# Nanobody mutants against a Pseudomonas tetratricopeptide repeat protein

The target was a tetratricopeptide repeat protein from an unclassified Pseudomonas, possibly a single domain of it.

Target sequence: MVCPHFSTAQNVWVYNDLGFYLAEGGRDELALKFYRGVEAVGKRTVLMLNIADSLWRLDRRDEAQRYYSQYRDAMSADGKAQKIPRRVVERSAIQGMKN

Starting nanobody, numbered sequentially: QVQLQESGGGLVQAGGSLRLSCAASGSLVPSRAMGWYRQAPGKEREFVATISYFGLTRYADSVKGRFTISRDNAKNTVYLQMNSLKPEDTAVYYCAVPELFGSRDSDDVDYWGQGTQVTVSS

Structure prediction before any mutation:
């Protein structure tokens, strides 16, 4: 029986997987609900990218920029700046978008 | 504690097939994604394939169409069927449990197996 409350420590991977599946199918608003549940359990660098990409596709660019910046900062702090995707560099620099 | 045990490696002629298995034991939550990476001599460890608990799969471009990842959730075991093998597939193959499904970065892997050698002779 699947519990309708999302994310506990025991369910974070299932909910991330569901979010990712929904996002690949174009259901980004629903994907974000699952991702937000995972986020509530704790910060995860890879999750910030997943959330940012979904927000970007939904044209919620100010919100996406903040998550791309968090991802970029976390990658840099971990010594992984060279692995930051080009889209993150470009999209984390966007400001002033109205929603 | 989590233990990942690979099997099925070996020597095979080009064009041949091998099937790798990886059984997870210990305290691994059954809902984790599982996958395969490989490392050829003198090269960095590279992504091969991953499969989610629900059966979503992702493959490296170099193996797409030739390799198939599958899993048996009841046995907590992941498989890699490798067909049409080429000499460039020669590597040590590692079973992996990534932190989250979707990342291909080896730095985001939580657990590694010991590795199994696959050698493809021409």
């Amino acid at each position: 029986m699947v519990c309708p409350h999302f994310s506990t420590a025991q369910n974070v991977w299932v909910y991330n997987d569901l979010g990712f599946y929904l996002a690949e199918g174009g259901r980004d608003e629903l994907a974000l609900k699952f991702y937000r549940g995972v986020e509530a359990v704790g910060k995860r660098t890879v999750l910030m990218l997943n959330i940012a990409d979904s927000l970007w596709r939904l044209d919620r660019r100010d919100e996406a920029q903040r998550y791309y910046s968090q991802y970029r900062d976390a990658m840099s702090a971990d010594g992984k700046a060279q692995k930051i995707p080009r889209r993150v560099v470009e999209r984390s620099a966007i400001q002033g978008m109205k929603n | 504690q989590v233990q990942l045990q690979e099997s099925g490696g070996g020597l095979v002629q080009a064009g041949g097939s091998l099937r790798l298995s990886c059984a997870a034991s210990g305290s691994l939550v059954p809902s984790r994604a599982m996958g395969w990476y490989r490392q050829a001599p003198g090269k960095e460890r590279e992504f091969v394939a991953t499969i989610s608990y629900f059966g979503l799969t992702r493959y490296a471009d170099s193996v797409k169409g030739r390799f198939t990842i599958s899993r048996d959730n009841a046995k907590n075991t992941v498989y890699l069927q490798m067909n049409s093998l080429k000499p460039e597939d020669t590597a040590v193959y590692y079973c992996a449990v990534p932190e989250l499904f979707g990342s291909r970065d080896s730095d985001d892997v939580d657990y590694w197996g010991q590795g199994t050698q696959v050698t493809v002779s021409s």

All structures and outcomes here were predicted by computer, and none was measured in an assay.

## Arg32 to Gln and Asp108 to Ser

The predicted effect of Arg32 to Gln in CDR1 with Asp108 to Ser in CDR3 was essentially nil. Neither the starting nanobody nor this mutant could be placed reliably on the target, so there were no contacts to compare. The starting design remained the running best.

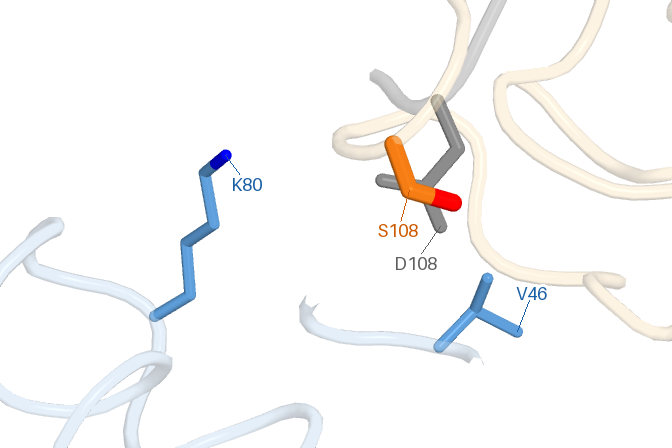
Asp108 to Ser, with the old side chain gray, the new one orange and the target's Val46 and Lys80 blue. These views use one predicted model apiece and draw its polar contacts as dashes; the text goes by what most predictions agree on, which may be fewer bonds.

## Leu28 to Phe and Ser103 to Pro

Think of Leu28 to Phe in CDR1 with Ser103 to Pro in CDR3 as a large upgrade to predicted binding. A defined pose emerged, with Pro103 against the target's Phe20 and Leu49, while Phe28 made no consistent contact. Proline's nonpolar ring suits that patch and may also have stiffened the loop, though neither swap was tested alone. This became the running best.

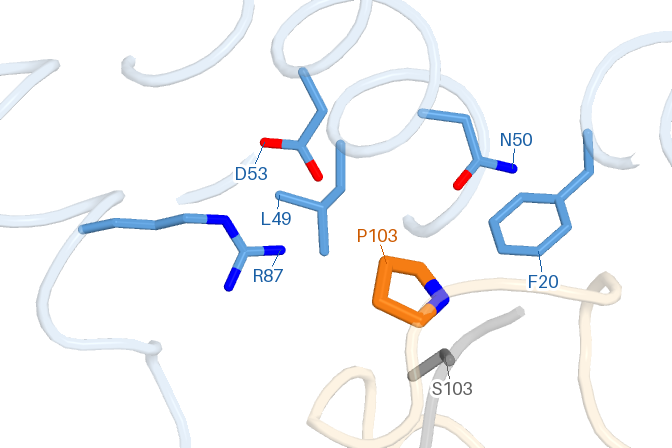
Ser103 to Pro near the target's Phe20 and Leu49, with the old binder overlaid on the new pose.

## Phe54 to Tyr and Pro103 to Ile

With Phe54 to Tyr in CDR2 and Pro103 to Ile, predicted engagement faded sharply. Tyr54 kept the target's Val14 and added Leu18, but Ile103 left Phe20 and Leu49, and the binder's Glu99 lost its backbone partners at Thr45 and Val46. Hydrophobicity alone was apparently no substitute for proline's shape.

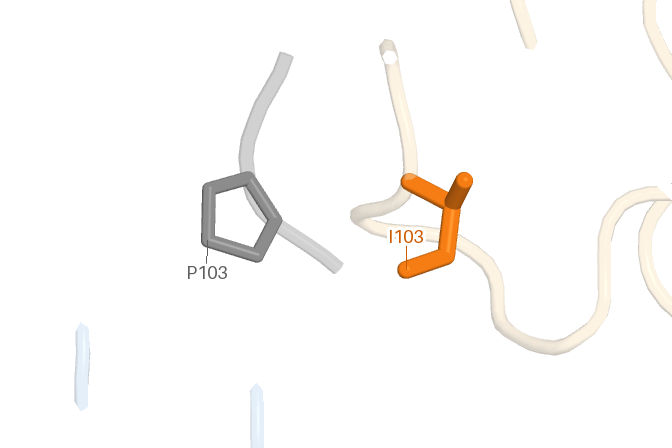
Pro103 to Ile, with the old binder overlaid on the new pose and no target residue close enough to draw.

## Arg58 to Gly and Asp107 to Asn

Bearing Arg58 to Gly in CDR2 and Asp107 to Asn in CDR3, the binder was predicted to bind about as strongly as before. Gly58 gave up packing on the target's Phe20 and a salt bridge to Glu24, while Asn107 traded a salt bridge to Lys83 for glancing contacts. These charge pairs seemed dispensable, but the running best stayed unchanged.

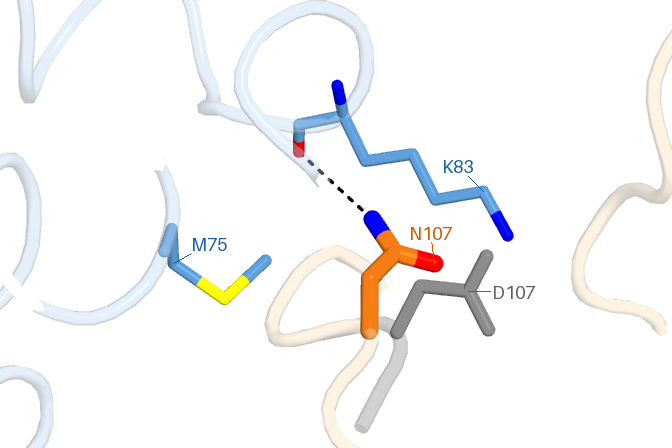
Asp107 to Asn beside the target's Met75 and Lys83.

## Ala33 to Pro and Glu99 to Asp

The computed effect of Ala33 to Pro in CDR1 with Glu99 to Asp in CDR3 was favorable. Glu99 had lain along the target's Arg44, Thr45 and Val46, hydrogen bonding to the backbone of the latter two. The shorter Asp99 instead formed a salt bridge with Arg44, keeping the backbone hydrogen bond to Trp13, which Pro33 now grazed.

In CDR2, Phe54 gained the target's Asp17 and Leu56 gained Phe20, although the binder's Ser52 lost Asp17 and Asp108 lost Lys80. A better-placed carboxylate may have helped. Both swaps entered the running best.

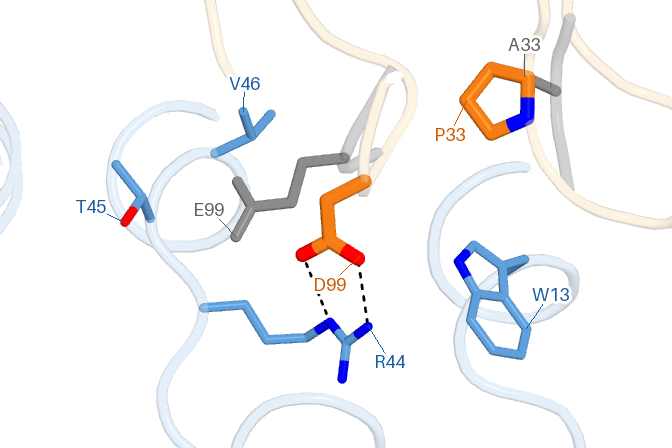
Glu99 to Asp and Ala33 to Pro with the target's Trp13, Arg44, Thr45 and Val46.

## Arg58 to Tyr and Val109 to Thr

Arg58 to Tyr with Val109 to Thr in CDR3 amounted to a downgrade in predicted binding. Tyr58 still rested on the target's Phe20 but lost the Glu24 salt bridge, and Thr109 lost a faint contact with Lys80. Since the Gly58 mutant had tolerated losing that bridge, the contacts did not clearly explain the drop.

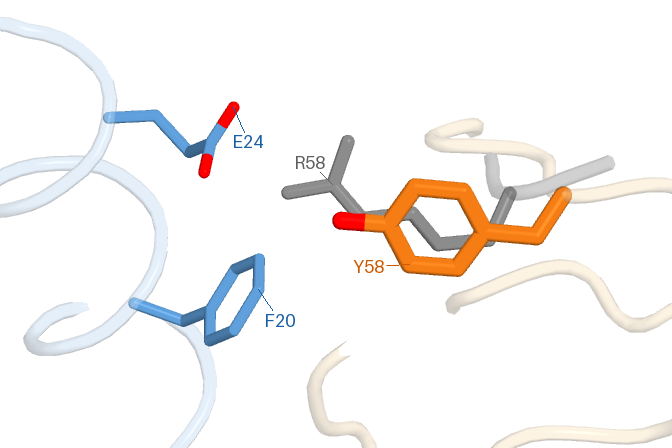
Arg58 to Tyr beside the target's Phe20 and Glu24.

## Val29 to Leu and Gly102 to Val

Modelled engagement fell steeply with Val29 to Leu in CDR1 and Gly102 to Val in CDR3. Leu29 stayed on the target's Trp13. Gly102 had skimmed Phe20, Val46 and Asn50, whereas Val102 pressed on Val46, and the binder's Leu100 lost Trp13 and Phe101 its backbone hydrogen bond to Asn50. A branched side chain probably displaced the loop.

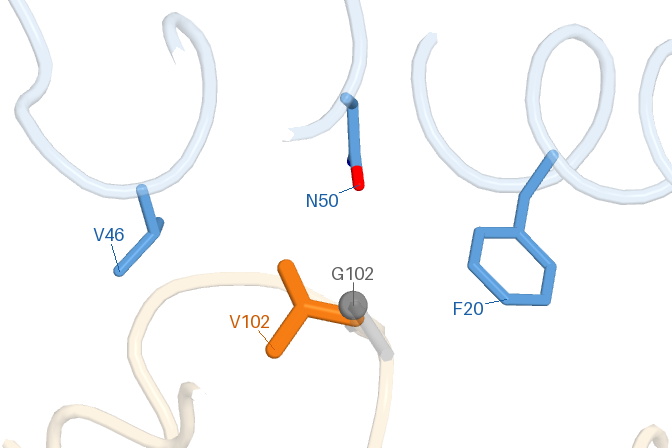
Gly102 to Val among the target's Phe20, Val46 and Asn50.

## Ser52 to Arg and Phe54 to Leu

Carrying Ser52 to Arg and Phe54 to Leu, both in CDR2, the binder was expected to bind far less strongly. No reliable pose remained. Ser52 had just brushed the target's Asp17, and Phe54 had covered Val14 and Asp17. Arginine may have been too bulky despite its complementary charge, or leucine a poor replacement for the flat ring.

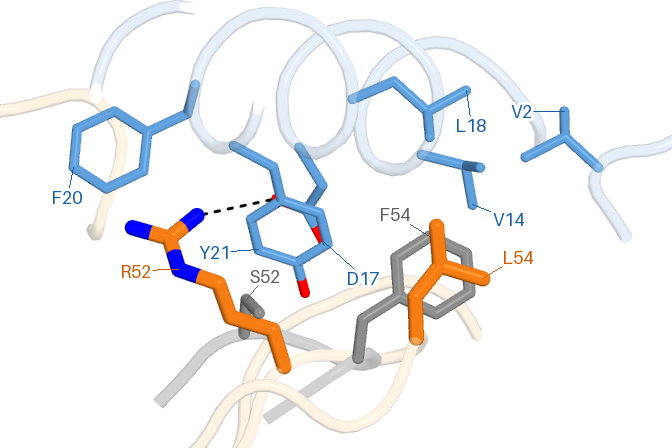
Phe54 to Leu and Ser52 to Arg near the target's Val14, Asp17 and Phe20.

## Phe101 to Trp, Pro103 to Arg and Asp107 to Leu

The predicted effect of three CDR3 swaps, Phe101 to Trp, Pro103 to Arg and Asp107 to Leu, was strongly unfavorable. Trp101 lay on the target's Asp17 and Phe20 but lacked Phe101's backbone hydrogen bonds to Asn16 and Asn50. Arg103 left Phe20 and Leu49 for Val46. Leu107's firmer contacts with Lys80 and Lys83 evidently did not compensate.

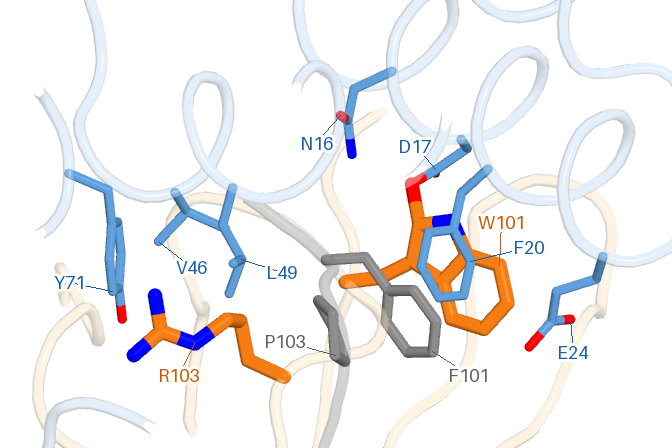
Phe101 to Trp and Pro103 to Arg near the target's Asn16, Phe20, Val46 and Leu49.

## Ser31 to Phe, Arg32 to His and Asp108 to Ser

Think of Ser31 to Phe and Arg32 to His in CDR1, with Asp108 to Ser, as a large predicted downgrade. The pose became uncertain. Arg32 had lain against the target's Trp13, while Ser31 and Asp108 had made only light contacts. Histidine may have lacked the reach to cover that ring, but the three swaps could not be separated.

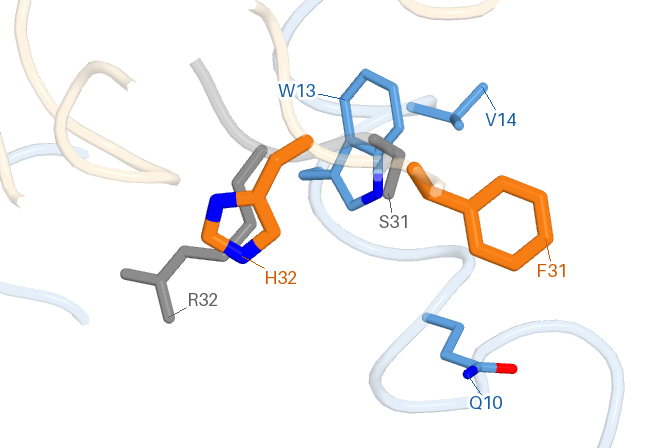
Ser31 to Phe and Arg32 to His near the target's Gln10, Trp13 and Val14.

## Asp99 to Ile and Pro103 to Ala

The mutant with Asp99 to Ile and Pro103 to Ala likely engaged the target far more weakly in the model. Ile99 kept the backbone hydrogen bond to the target's Trp13 but could not pair with Arg44, and Ala103 left Phe20 and Leu49. Both settled on Val46. The binder's Leu100 also lost Leu47, and Phe101 lost Asn50, suggesting that the loop had shifted.

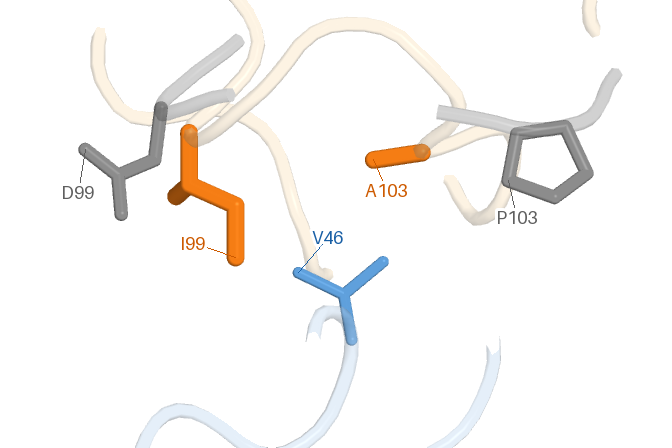
Pro103 to Ala and Asp99 to Ile near the target's Val46, with the old binder overlaid on the new pose.

## Ser31 to Phe and Phe101 to Ile

Bearing Ser31 to Phe and Phe101 to Ile, the binder was predicted to bind less strongly. Phe31 sat on the target's Val14, so this swap did not always abolish the pose. Ile101 kept Asn16, Asn50 and Phe20 and added Asp17, but CDR2's Phe54 lost Asp17 and Leu56 lost Phe20. The local gains perhaps came at CDR2's expense.

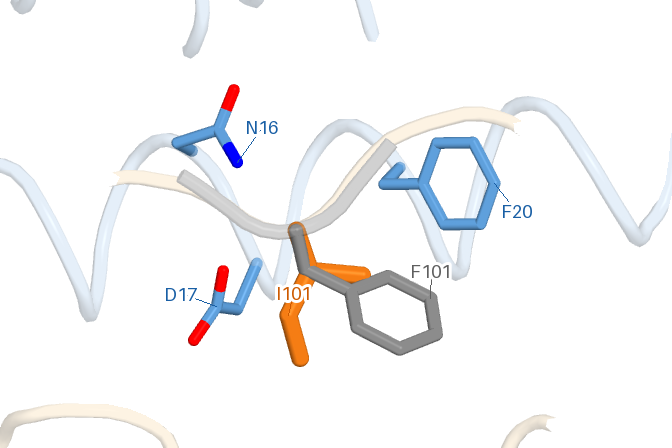
Phe101 to Ile beside the target's Asn16, Asp17 and Phe20.

## Tyr53 to Glu and Gly102 to Asp

The computed effect of Tyr53 to Glu in CDR2 with Gly102 to Asp was severely unfavorable. The binder could no longer be placed with confidence. Tyr53 had been near the target's Asp17, which could repel a glutamate. Asp102 would have brought bulk and charge next to Phe20 and Val46, where valine had also accompanied a large drop.

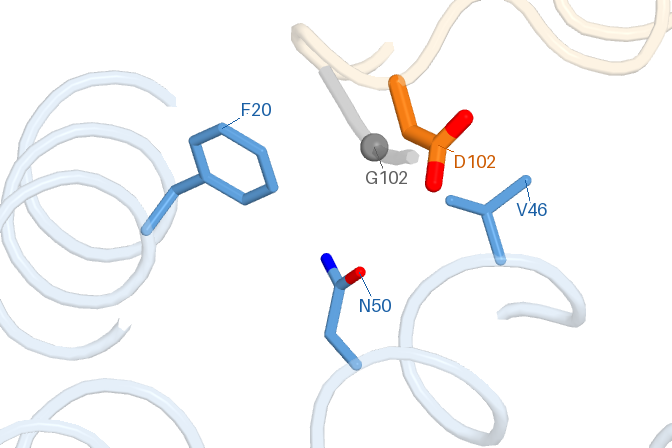
Gly102 to Asp among the target's Phe20, Val46 and Asn50.

## Ser31 to Leu, Arg32 to Lys and Ser106 to Asn

Ser31 to Leu, Arg32 to Lys and, in CDR3, Ser106 to Asn together made a predicted upgrade. Leu31 packed on the target's Trp13, which serine had only grazed, and Lys32 kept arginine's contact with that ring. Asn106 turned light contacts into packing on Val46 and a hydrogen bond to Tyr71.

The binder's Asp108 also gained Met75 and a salt bridge to Lys80, while Leu56 moved from Phe20 to Asp17. Both loops appeared better seated, and all three swaps entered the running best.

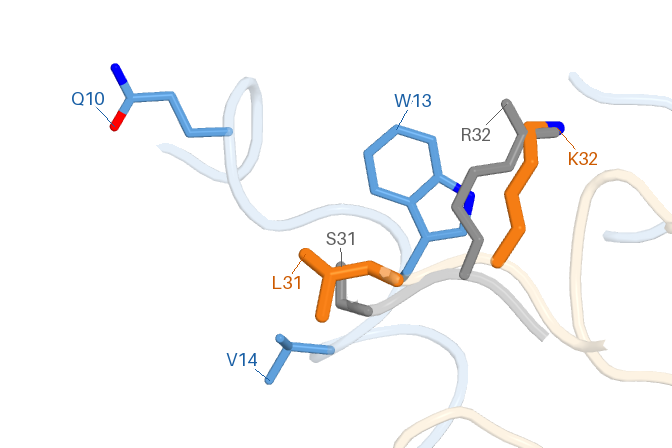
Ser31 to Leu and Arg32 to Lys near the target's Gln10, Trp13 and Val14.

## Lys32 to Arg and Tyr53 to Val

Predicted engagement dropped sharply with Lys32 to Arg and Tyr53 to Val. Arg32 stayed on the target's Trp13, and Val53 moved in against Trp13 and Asp17. However, the binder's Val29 lost Trp13, Leu56 lost Asp17 and Asn106 lost Tyr71. Arginine had served in earlier running bests, making Val53 the likelier, though unproven, cause.

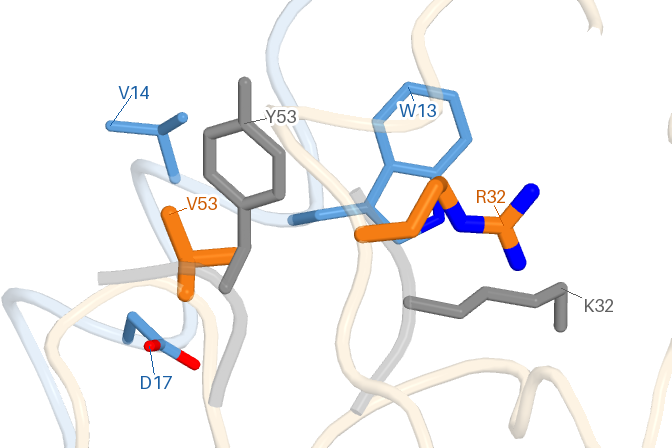
Tyr53 to Val and Lys32 to Arg near the target's Trp13, Val14 and Asp17.

## Asp99 to Leu and Leu100 to His

With Asp99 to Leu and Leu100 to His in CDR3, the binder was expected to bind much less strongly. It had no dependable pose. Leu100 had nestled among the target's Trp13, Asn16, Arg44, Val46 and Leu47, a largely nonpolar pocket that a polar ring would probably suit poorly. Leu99 also removed the charge facing Arg44.

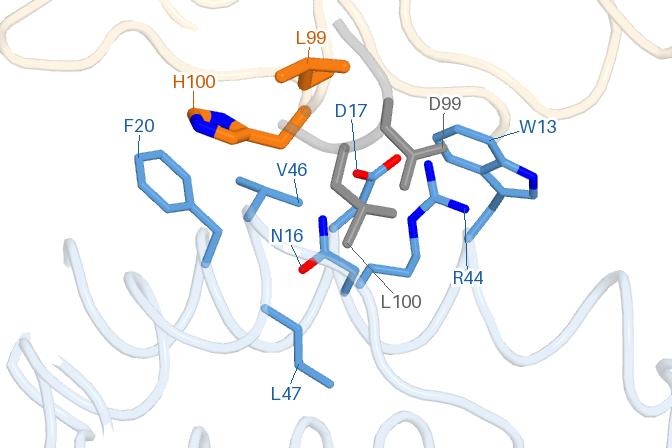
Leu100 to His and Asp99 to Leu near the target's Trp13, Arg44, Val46 and Leu47.

## Asp99 to Met and Leu100 to Val

The predicted effect of Asp99 to Met with Leu100 to Val was strongly unfavorable. Again no trustworthy pose emerged. Valine preserved hydrophobicity but may have been too short for the pocket. Methionine could not form a salt bridge with the target's Arg44, so either swap might have been responsible.

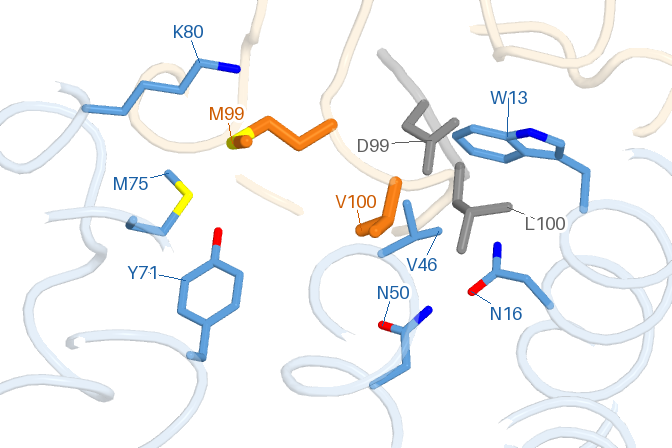
Leu100 to Val and Asp99 to Met near the target's Trp13, Asn16 and Val46.

## Leu31 to Ser and Pro103 to Ser

Think of the two reversions, Leu31 to Ser and Pro103 to Ser, as a downgrade to modelled binding. Ser31 still touched the target's Trp13, but Ser103 exchanged Phe20 and Leu49 for a hydrogen bond to Arg87. The binder's Asn106 gained hydrogen bonds, while Phe54, Asp107 and Asp108 lost packing. The new polar contacts apparently did not repay the lost surface.

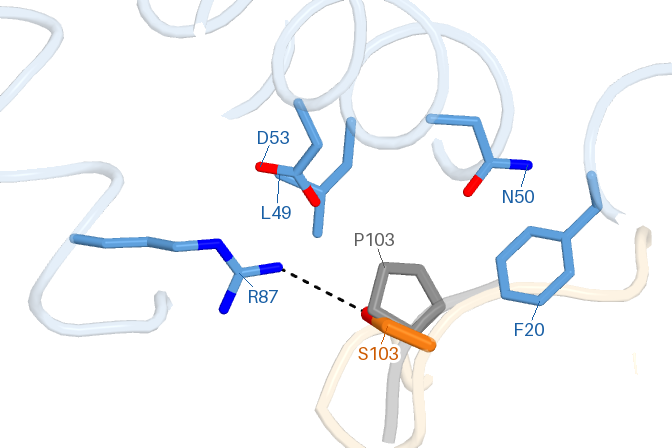
Pro103 to Ser near the target's Phe20, Leu49 and Arg87.

## Val29 to Trp and Lys32 to Ile

With Val29 to Trp and Lys32 to Ile, predicted engagement weakened greatly. Ile32 kept the target's Trp13, but Trp29 left it for Phe6 and Asn11. The binder's Leu31 also lost Trp13, and Leu56 and Arg58 lost Asp17 and Glu24. The large indole probably forced a rearrangement that reached CDR2.

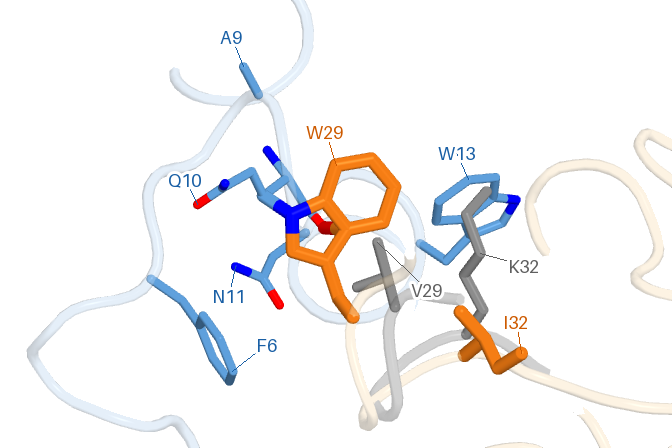
Val29 to Trp and Lys32 to Ile near the target's Phe6, Asn11 and Trp13, with the old binder overlaid on the new pose.

## The final design and what the target wanted

The best design overall carried Phe28, Leu31, Lys32, Pro33, Asp99, Pro103 and Asn106. It had a confident modelled interface and was predicted to bind far better than the start.

Final sequence: QVQLQESGGGLVQAGGSLRLSCAASGSFVPLKPMGWYRQAPGKEREFVATISYFGLTRYADSVKGRFTISRDNAKNTVYLQMNSLKPEDTAVYYCAVPDLFGPRDNDDVDYWGQGTQVTVSS

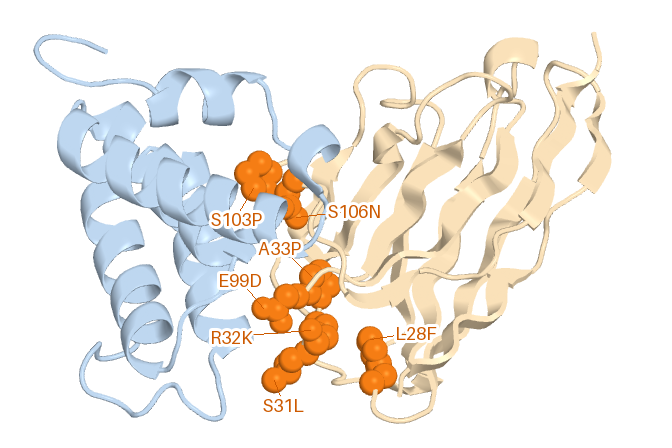
The final complex, with the target pale blue, the binder pale orange and side chains that differ from the start as orange spheres.

Because swaps always came in groups, the preferences at single positions remained inferences. The predictions favored a CDR3 core with a short acid at 99 facing the target's Arg44, and leucine at 100 in the pocket between Trp13, Val46 and Leu47. They favored Phe101 on Phe20, with its backbone bonded to Asn16 and Asn50, then glycine at 102, and proline at 103 against Phe20 and Leu49.

Around that core, the predictions favored medium aliphatic side chains at 29 and 31 and a long basic one at 32, all on the target's Trp13. In CDR2 they favored keeping Tyr53, with Phe54 over Val14 and Asp17. The binder's Asn106 supplied a hydrogen bond to Tyr71, and Asp105 and Asp108 paired with Arg87 and Lys80, although Asp108 also lay near the target's like-charged Asp78. The outer salt bridges from positions 58 and 107 seemed to matter less.

The predictions argued against a nonpolar residue at 99, a side chain at 102, replacing Pro103, and extra bulk at 29 or 52. New local contacts were seldom worthwhile when they came with losses in the CDR3 core or along CDR2.